The target is a cupin domain-containing protein from Actinomycetes, possibly a single domain of it: MTATTSGQLAVIHLEIPPGGGMPEHDHGASQIVLIPVSGSVRVHHGRDVHTLVPGSAAHIDTGERVSLANPGTEPASLMVVASPPAFASRLEEWPIA

The starting design is a 75-residue minibinder: SIRFYNESELEGDIVEVKNLDDLLEKVDRLYEETGKPKAFLAIYDPKKGKFYVLVIEEDGKKYLYIFSAEDIRRR

Co-folded model of the target and the binder:
């Protein structure tokens, strides 16, 4: 995963392998936009589950908790926008060490 | 709350930018000139291979920034 950060935004390129995902988390002070580029990702928010595909996106308000899953057989490629950018540092620490 | 949306919900004055870095520079300048932009939404259009980023200024003016996905794939 890679991140490009300015004073106001971080834009993060995230790949989730088949069967991978992210456990339930929040984003600190950041709002998040999730933008699938290829593949698909399942977004869990409370009891709700949505599948995001290219051509769709999700905006996640500050404080909302979600988990992500890629139950498919192909990698999911996402752009993630964080505003403010602080979440990007947490995400860089999250992936494989 | 969490909002799911598609490309038809993003409308604004179109601004093509060179790449992601160019977008971020313009957003930072906008912040300096106006304070905090009121809202950001974004989406990828797989038919055109482009990202669309909607920035709404405090005065309500909307700009739709567009750049190519090729820049992302090179990272």
């Amino acid at each position: 995963m890679t991140a490009t950060t300015s004073g106001q935004l971080a834009v993060i390129h995230l790949e989730i392998p088949p069967g991978g995902g992210m456990p339930e988390h929040d984003h600190g002070a950041s709002q998040i936009v999730l933008i699938p580029v290829s593949g698909s990702v399942r977004v869990h928010h409370g009891r709700d589950v949505h599948t995001l595909v290219p051509g769709s996106a999700a905006h996640i308000d500050t404080g909302e908790r979600v988990s992500l899953a890629n139950p498919g057989t192909e990698p999911a490629s996402l752009m993630v926008v964080a505003s403010p950018p602080a979440f990007a540092s947490r995400l860089e620490e999250w992936p494989i060490a | 709350s969490i909002r799911f949306y598609n490309e038809s919900e993003l409308e604004g004055d179109i601004v093509e930018v060179k790449n992601l870095d160019d977008l971020l520079e313009k957003v930072d300048r906008l912040y300096e000139e106006t304070g905090k932009p009121k809202a950001f939404l974004a989406i990828y259009d797989p038919k055109k291979g482009k990202f669309y980023v909607l920035v709404i200024e405090e005065d309500g003016k909307k700009y739709l920034y567009i750049f190519s996905a090729e820049d992302i794939r090179r990272r």

The site is largely a surface of strands. The binder's first strand pairs with the target's backbone at Ala57, His59 and Asp61. Its first helix lies along the target's N-terminal segment, from Thr4 to Val11, and its third and fourth strands cover target Ile35, Val37 and Met79. All structures and binding effects here are computed, not measured. Each variant is compared with its parent, the best design up to that point.

We begin with p.Arg3Thr, p.Leu24Tyr and p.Ala42Tyr, together predicted to be severely damaging. In the parent, binder Arg3 pairs with the backbone of target His59, Leu24 in the first helix rests on target Thr4, Ser6 and Leu9, and Ala42 in the third strand meets target Ile35. The variant cannot be placed reliably. The tyrosines may crowd these sites, but no single change can be blamed.

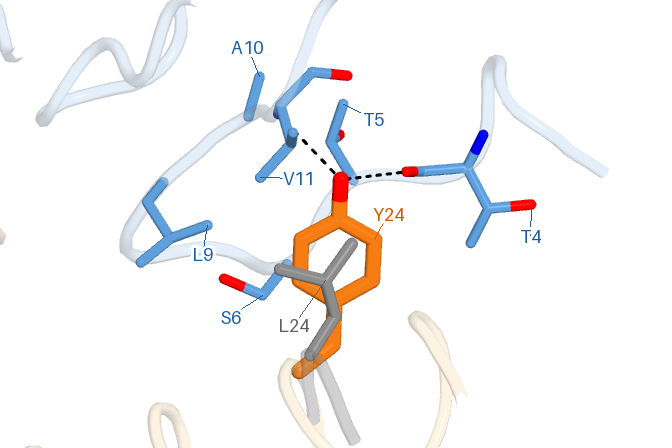
Binder p.Leu24Tyr near target Thr4, Ser6, Leu9 and Val11, with the old side chain gray, the new one orange and the target's residues blue. These views use one predicted model apiece and draw its polar contacts as dashes; the description keeps to bonds found in a majority of the models.

With p.Gly49Asp, predicted affinity increases. This position in the binder's fourth strand has no lasting contact with the target as either glycine or aspartate, so the contacts offer no explanation. Asp49 is carried forward.

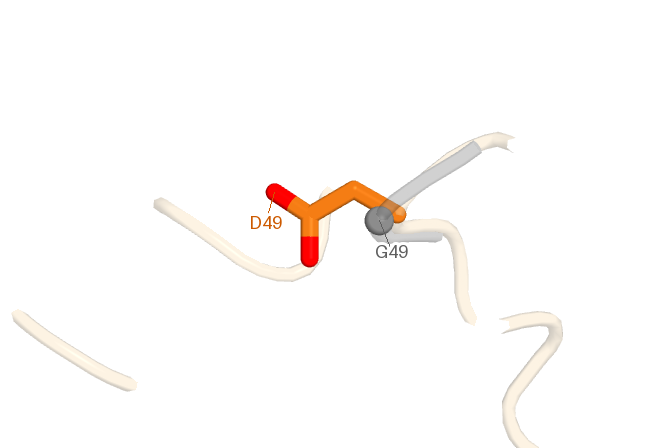
Binder p.Gly49Asp, with no target residue near enough to be drawn.

Next, p.Ser1Gly is predicted to be tolerated. The binder's first residue loses its side-chain hydrogen bond to target Asp61 but keeps its backbone bonds to Asp61 and Glu64, suggesting that the hydroxyl is dispensable. With nothing gained, the parent stays.

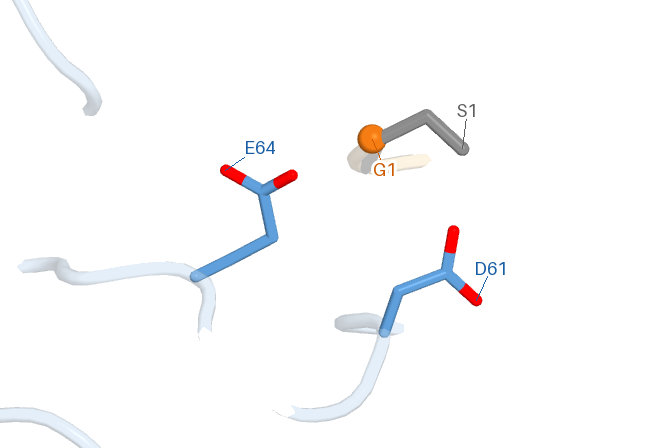
Binder p.Ser1Gly beside target Asp61 and Glu64.

Combining p.Phe4Leu, p.Ala42Val and p.Phe51Thr gives a far lower predicted affinity. In the parent, binder Phe4 covers target Val43, His50, Leu52 and Ala58, Ala42 meets target Ile35, and Phe51 spans target Ile35, Val37 and Met79. No dependable complex emerges for the variant. Shrinking Phe51 could uncover a hydrophobic patch, and valine could crowd position 42, though neither is tested separately.

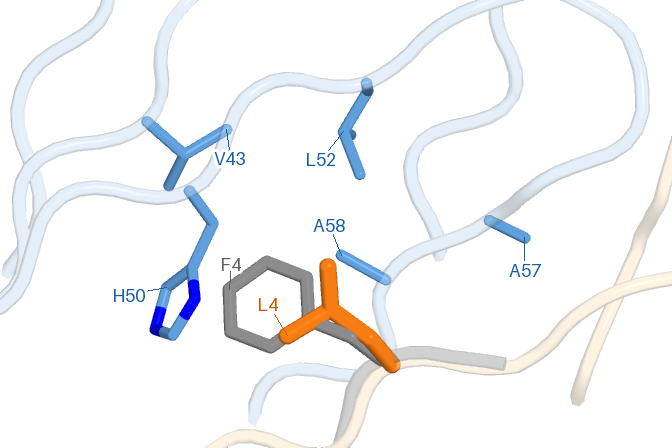
Binder p.Phe4Leu among target Val43, His50, Leu52 and Ala58.

The pair p.Lys38Ala and p.Phe40Val is predicted to be advantageous. The binder's loop residue Lys38 has no stable contact, while alanine just grazes target Ser83. In the third strand, Phe40 packs against target Leu9, whereas valine lightly brushes Leu9, Val33, His59 and Val81. Some contacts of the binder's N-terminal stretch are even lost. Perhaps less bulk lets the sheet settle more comfortably, but the contacts give no clear reason. Both changes are kept.

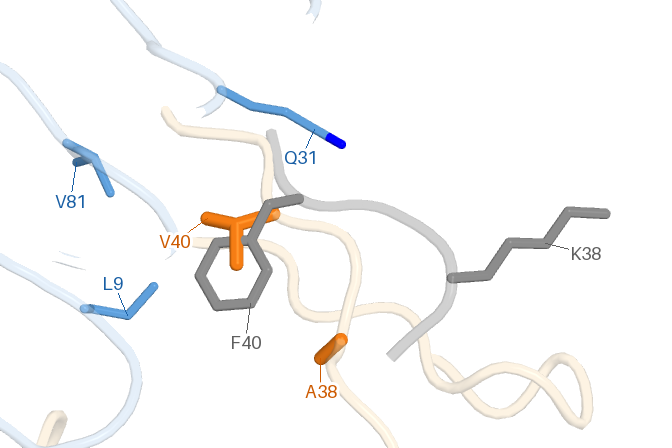
Binder p.Phe40Val and p.Lys38Ala, with target Leu9, Gln31 and Val81.

Predicted affinity decreases with p.Ile2Ala and p.Arg75Leu. In the binder's first strand, Ile2 reaches target His45 and Ile60, but alanine reaches only His45. At the C-terminus, Arg75 hydrogen-bonds to target Thr2 and Thr4, while leucine simply packs against Thr2 and His13. Either loss could matter, and a few contacts gained elsewhere evidently do not compensate.

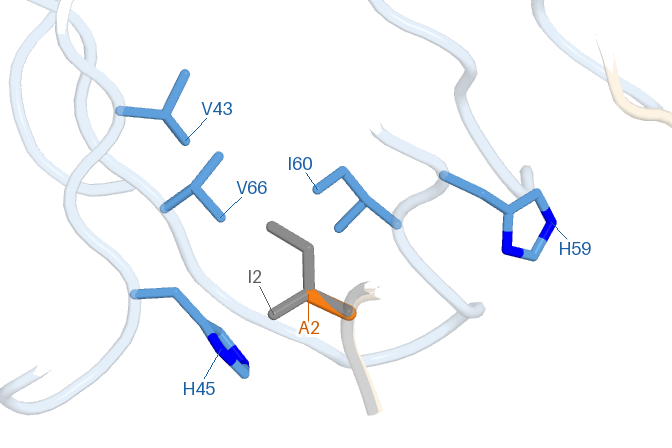
Binder p.Ile2Ala near target Val43, His45 and Ile60.

Now take p.Pro37Arg, p.Tyr44Phe and p.Pro46Glu, for which predicted affinity is higher. Binder Pro37, in a loop, only skims target Gln8; the long arginine hydrogen-bonds to it and lies against target Pro84. Binder Phe44 retains the tyrosine's packing on target Val37, but loses its contact with Pro54 and its backbone bond to Gly55. Binder Glu46 still meets target Pro54, though no longer Gly55. The arginine is a plausible source of the gain, but the changes arrive together, and all three enter the parent.

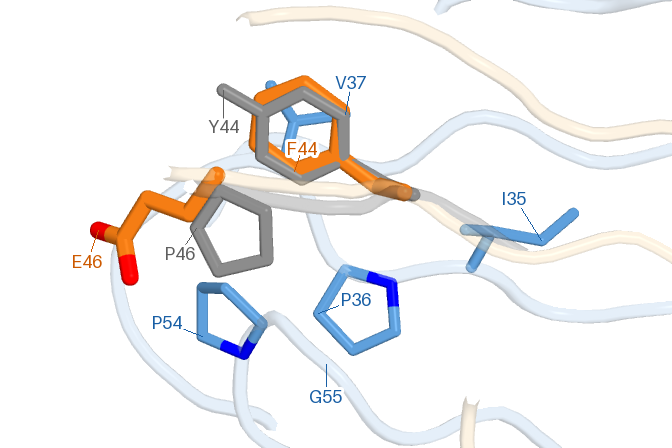
Binder p.Tyr44Phe and p.Pro46Glu, with target Val37, Pro54 and Gly55.

On its own, p.Phe4Val leaves predicted affinity about the same. Valine gives up target Val43 and Ala58 but holds His50 and Leu52, and the neighbouring binder Ile2 now also touches His50. A smaller hydrophobic residue therefore seems sufficient, which suggests that the earlier variant containing Leu4 suffers mainly from its other changes. The parent keeps Phe4.

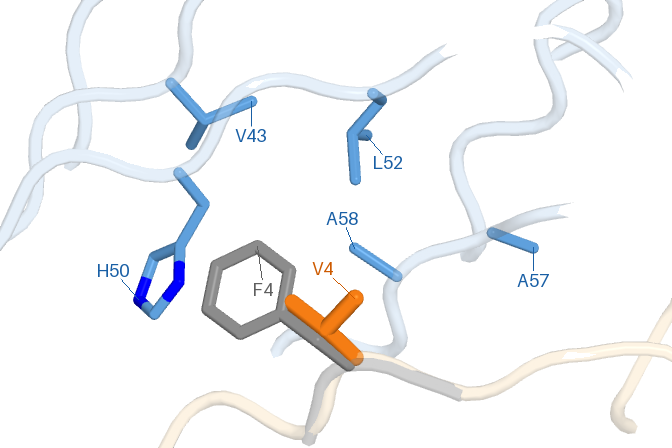
Binder p.Phe4Val facing target Val43, His50, Leu52 and Ala58.

In the binder's first helix, p.Leu20Met with p.Leu24His is predicted to be strongly damaging. Methionine keeps target Val11 but loses Thr4. Histidine retains the leucine's neighbours and adds hydrogen bonds to target Thr4 and Ser6. Farther off, binder Phe4 and Tyr5 lose some packing. Burying a polar ring may cost more than its bonds repay, although the methionine could also be responsible. Extra hydrogen bonds do not guarantee a better design.

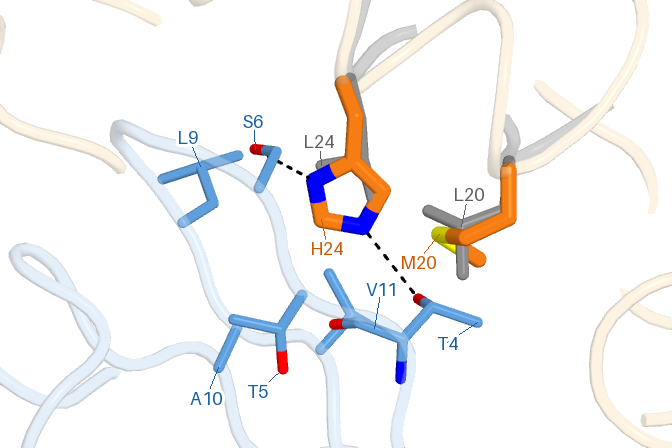
Binder p.Leu24His and p.Leu20Met along target Thr4, Ser6, Leu9 and Val11.

The single change p.Arg75Gln lowers predicted affinity. Glutamine still hydrogen-bonds to target Thr4, so the contacts do not account for the drop. Arginine's greater length or positive charge may matter at this end of the binder.

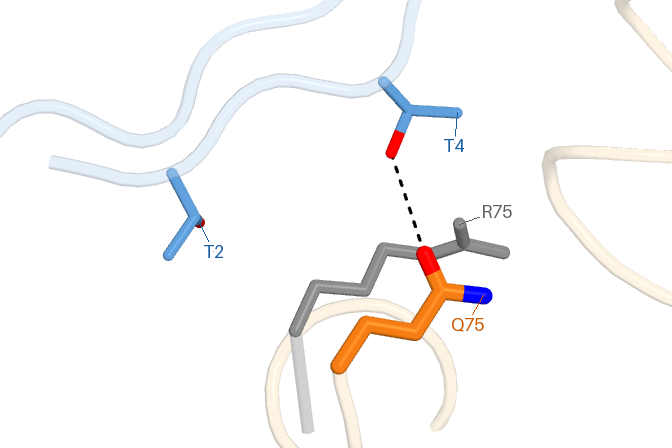
Binder p.Arg75Gln beside target Thr2 and Thr4.

For p.Ile2Phe together with p.Glu46Thr, predicted affinity decreases sharply. Binder Thr46 meets target Pro54 just as glutamate does. Binder Phe2 keeps target His45 and Ile60, leaves Glu64, and spreads onto Val43, His50 and Val66. Meanwhile, binder Ser1 loses a backbone bond to target Asp61, and binder Phe4 loses target Val43. The ring may be displacing its neighbours, though removing the charge at position 46 could contribute too.

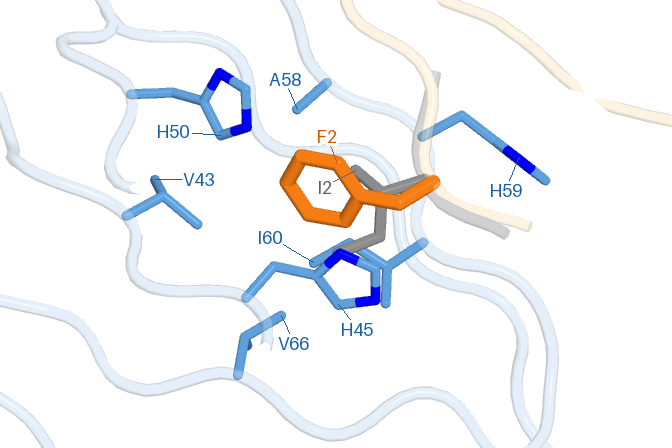
Binder p.Ile2Phe among target Val43, His45, His50, Ile60 and Val66.

Introducing p.Val40Lys and p.Glu46Lys is predicted to be highly damaging. In the parent, binder Val40 rests on target Leu9 and Glu46 on target Pro54; the variant has no trustworthy bound arrangement. A charged lysine probably suits the mostly hydrophobic surroundings of position 40 poorly, but its effect cannot be separated from the charge reversal at 46.

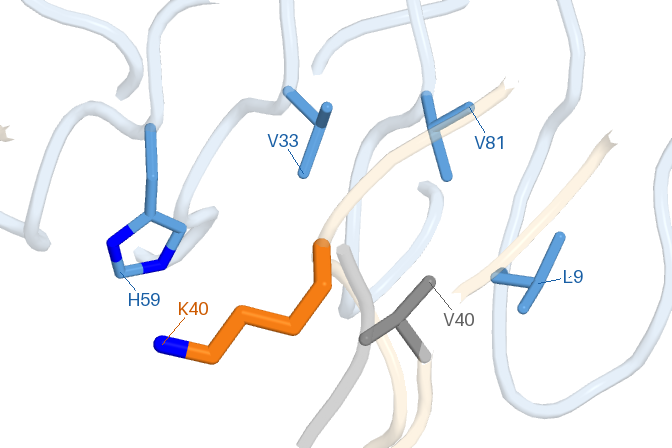
Binder p.Val40Lys near target Leu9, Val33, His59 and Val81.

With p.Arg37Ala alone, predicted affinity is lower. Alanine makes only glancing contact with target Gln8, losing both the hydrogen bond and the packing on target Pro84. This isolates one member of the earlier successful trio and supports the inference that the arginine's reach is useful.

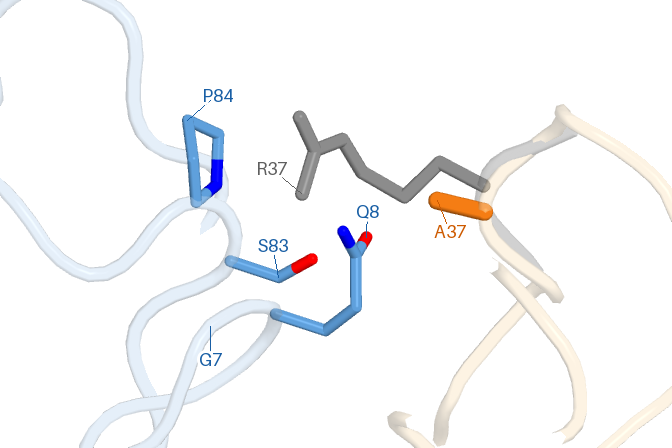
Binder p.Arg37Ala with target Gln8, Ser83 and Pro84.

The combination p.Phe4Val, p.Tyr5Arg and p.Phe44Leu brings a large decrease in predicted affinity. Binder Val4 again holds target His50 and Leu52, and Leu44 keeps target Val37. Binder Arg5 preserves the backbone bond to target Ala57 but loses the tyrosine's packing on Ala57 and Ala58. Binder Leu41 and Ile43 also lose contact with target His59 and Ser56, respectively. Since Val4 is tolerated alone, suspicion falls on the other changes, or on removing all three rings at once.

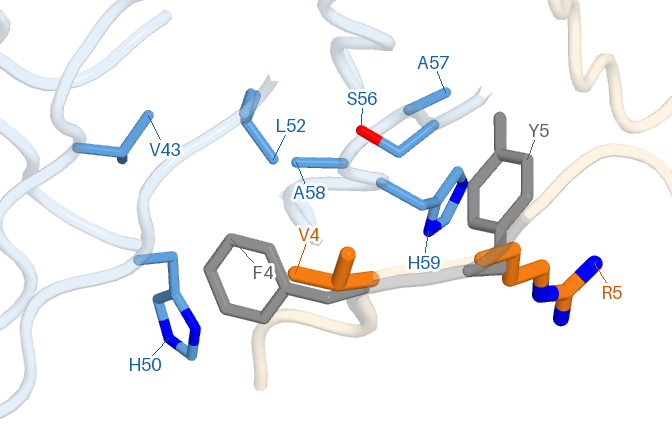
Binder p.Phe4Val and p.Tyr5Arg, with target His50, Leu52, Ala57 and Ala58.

Predicted affinity is also much lower with p.Leu24Phe, p.Arg37Gln and p.Phe51Lys. No convincing complex is obtained, so we can reason only from the parent. The changes put a ring against the target's N-terminal segment, shorten the side chain that reaches target Gln8 and Pro84, and bring a charge to target Ile35, Val37 and Met79. That charge looks especially costly, but any of the three may contribute.

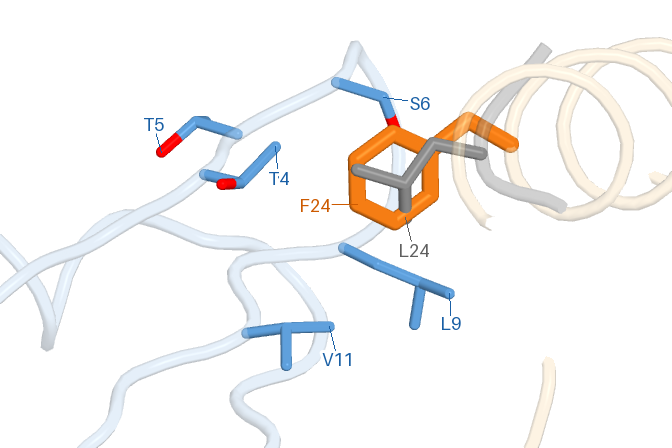
Binder p.Leu24Phe near target Thr4, Ser6, Leu9 and Val11.

Back at the binder's N-terminus, p.Ser1Pro is predicted to be tolerated. Proline keeps the backbone pairing with target Asp61 and packs against it, while serine's other hydrogen bonds disappear. As with glycine, the backbone pairing appears to be enough. Ser1 stays in the parent.

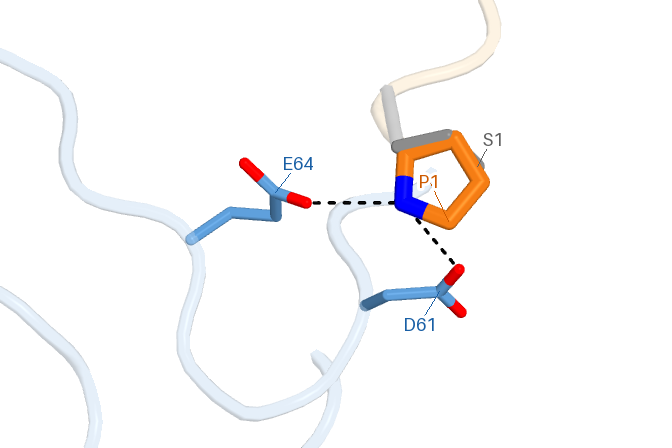
Binder p.Ser1Pro beside target Asp61 and Glu64.

The conservative change p.Leu24Ile is predicted to be damaging. Isoleucine still touches target Thr4 and Ser6 but misses Leu9, and binder Val40 loses that leucine too. The two side chains are the same size, so shape is the likely issue: isoleucine branches closer to the backbone, which may spoil the fit of the helix.

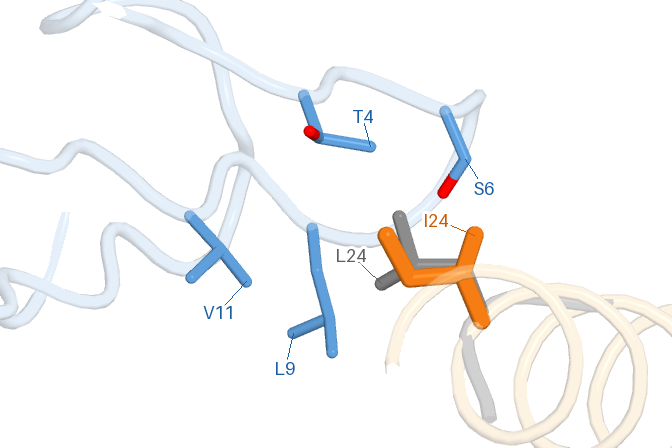
Binder p.Leu24Ile with target Thr4, Ser6, Leu9 and Val11.

With p.Arg75Val, predicted affinity decreases markedly. Valine packs against target Thr2 and cannot replace the side-chain hydrogen bond to Thr4. That bond is unlikely to be the whole story, since glutamine keeps it and still falls short, while the variant containing leucine loses it and suffers less than this one. Side-chain length may count as well.

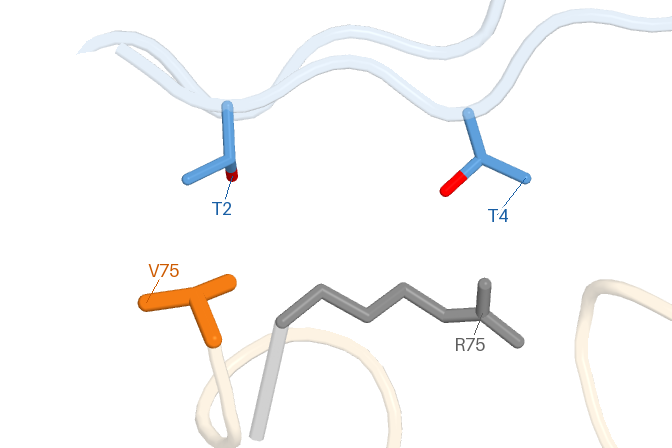
Binder p.Arg75Val beside target Thr2 and Thr4.

The best design overall carries p.Pro37Arg, p.Lys38Ala, p.Phe40Val, p.Tyr44Phe, p.Pro46Glu and p.Gly49Asp. Its predicted affinity is far higher than that of the starting design, and its interface is modelled with confidence.

Here is its sequence: SIRFYNESELEGDIVEVKNLDDLLEKVDRLYEETGKRAAVLAIFDEKKDKFYVLVIEEDGKKYLYIFSAEDIRRR

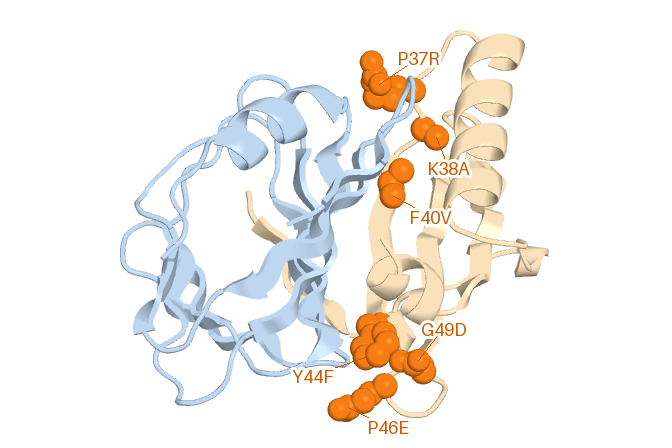
The final complex, with the target pale blue, the binder pale orange and the side chains that differ from the start as orange spheres.

So what does this target want? The predictions favor a binder strand paired with target Ala57, His59 and Asp61. Along that strand, position 1 is permissive and position 4 accepts phenylalanine or valine, while Ile2 and Tyr5 look worth keeping, although they are only changed in combinations. In the helix, the predictions favor leucine at 24 against target Thr4, Ser6 and Leu9, with Leu20 alongside and the untested Asp28 hydrogen-bonding to the target's Ser6 to Gln8 loop.

Across the binder's sheet, the favored pattern is small hydrophobic residues at 40 and 42 and phenylalanines at 44 and 51, covering target Leu9, Ile35, Val37 and Met79, again on the evidence of combined changes. At the edges, single changes support Arg37 reaching target Gln8 and Pro84, and Arg75 reaching target Thr4. Asp49 helps for reasons the contacts do not reveal. The predictions argue against shortening either arginine or swapping Leu24 for isoleucine and, more tentatively, against rings at 2, 24 or 42 and lysines facing the target's hydrophobic patches.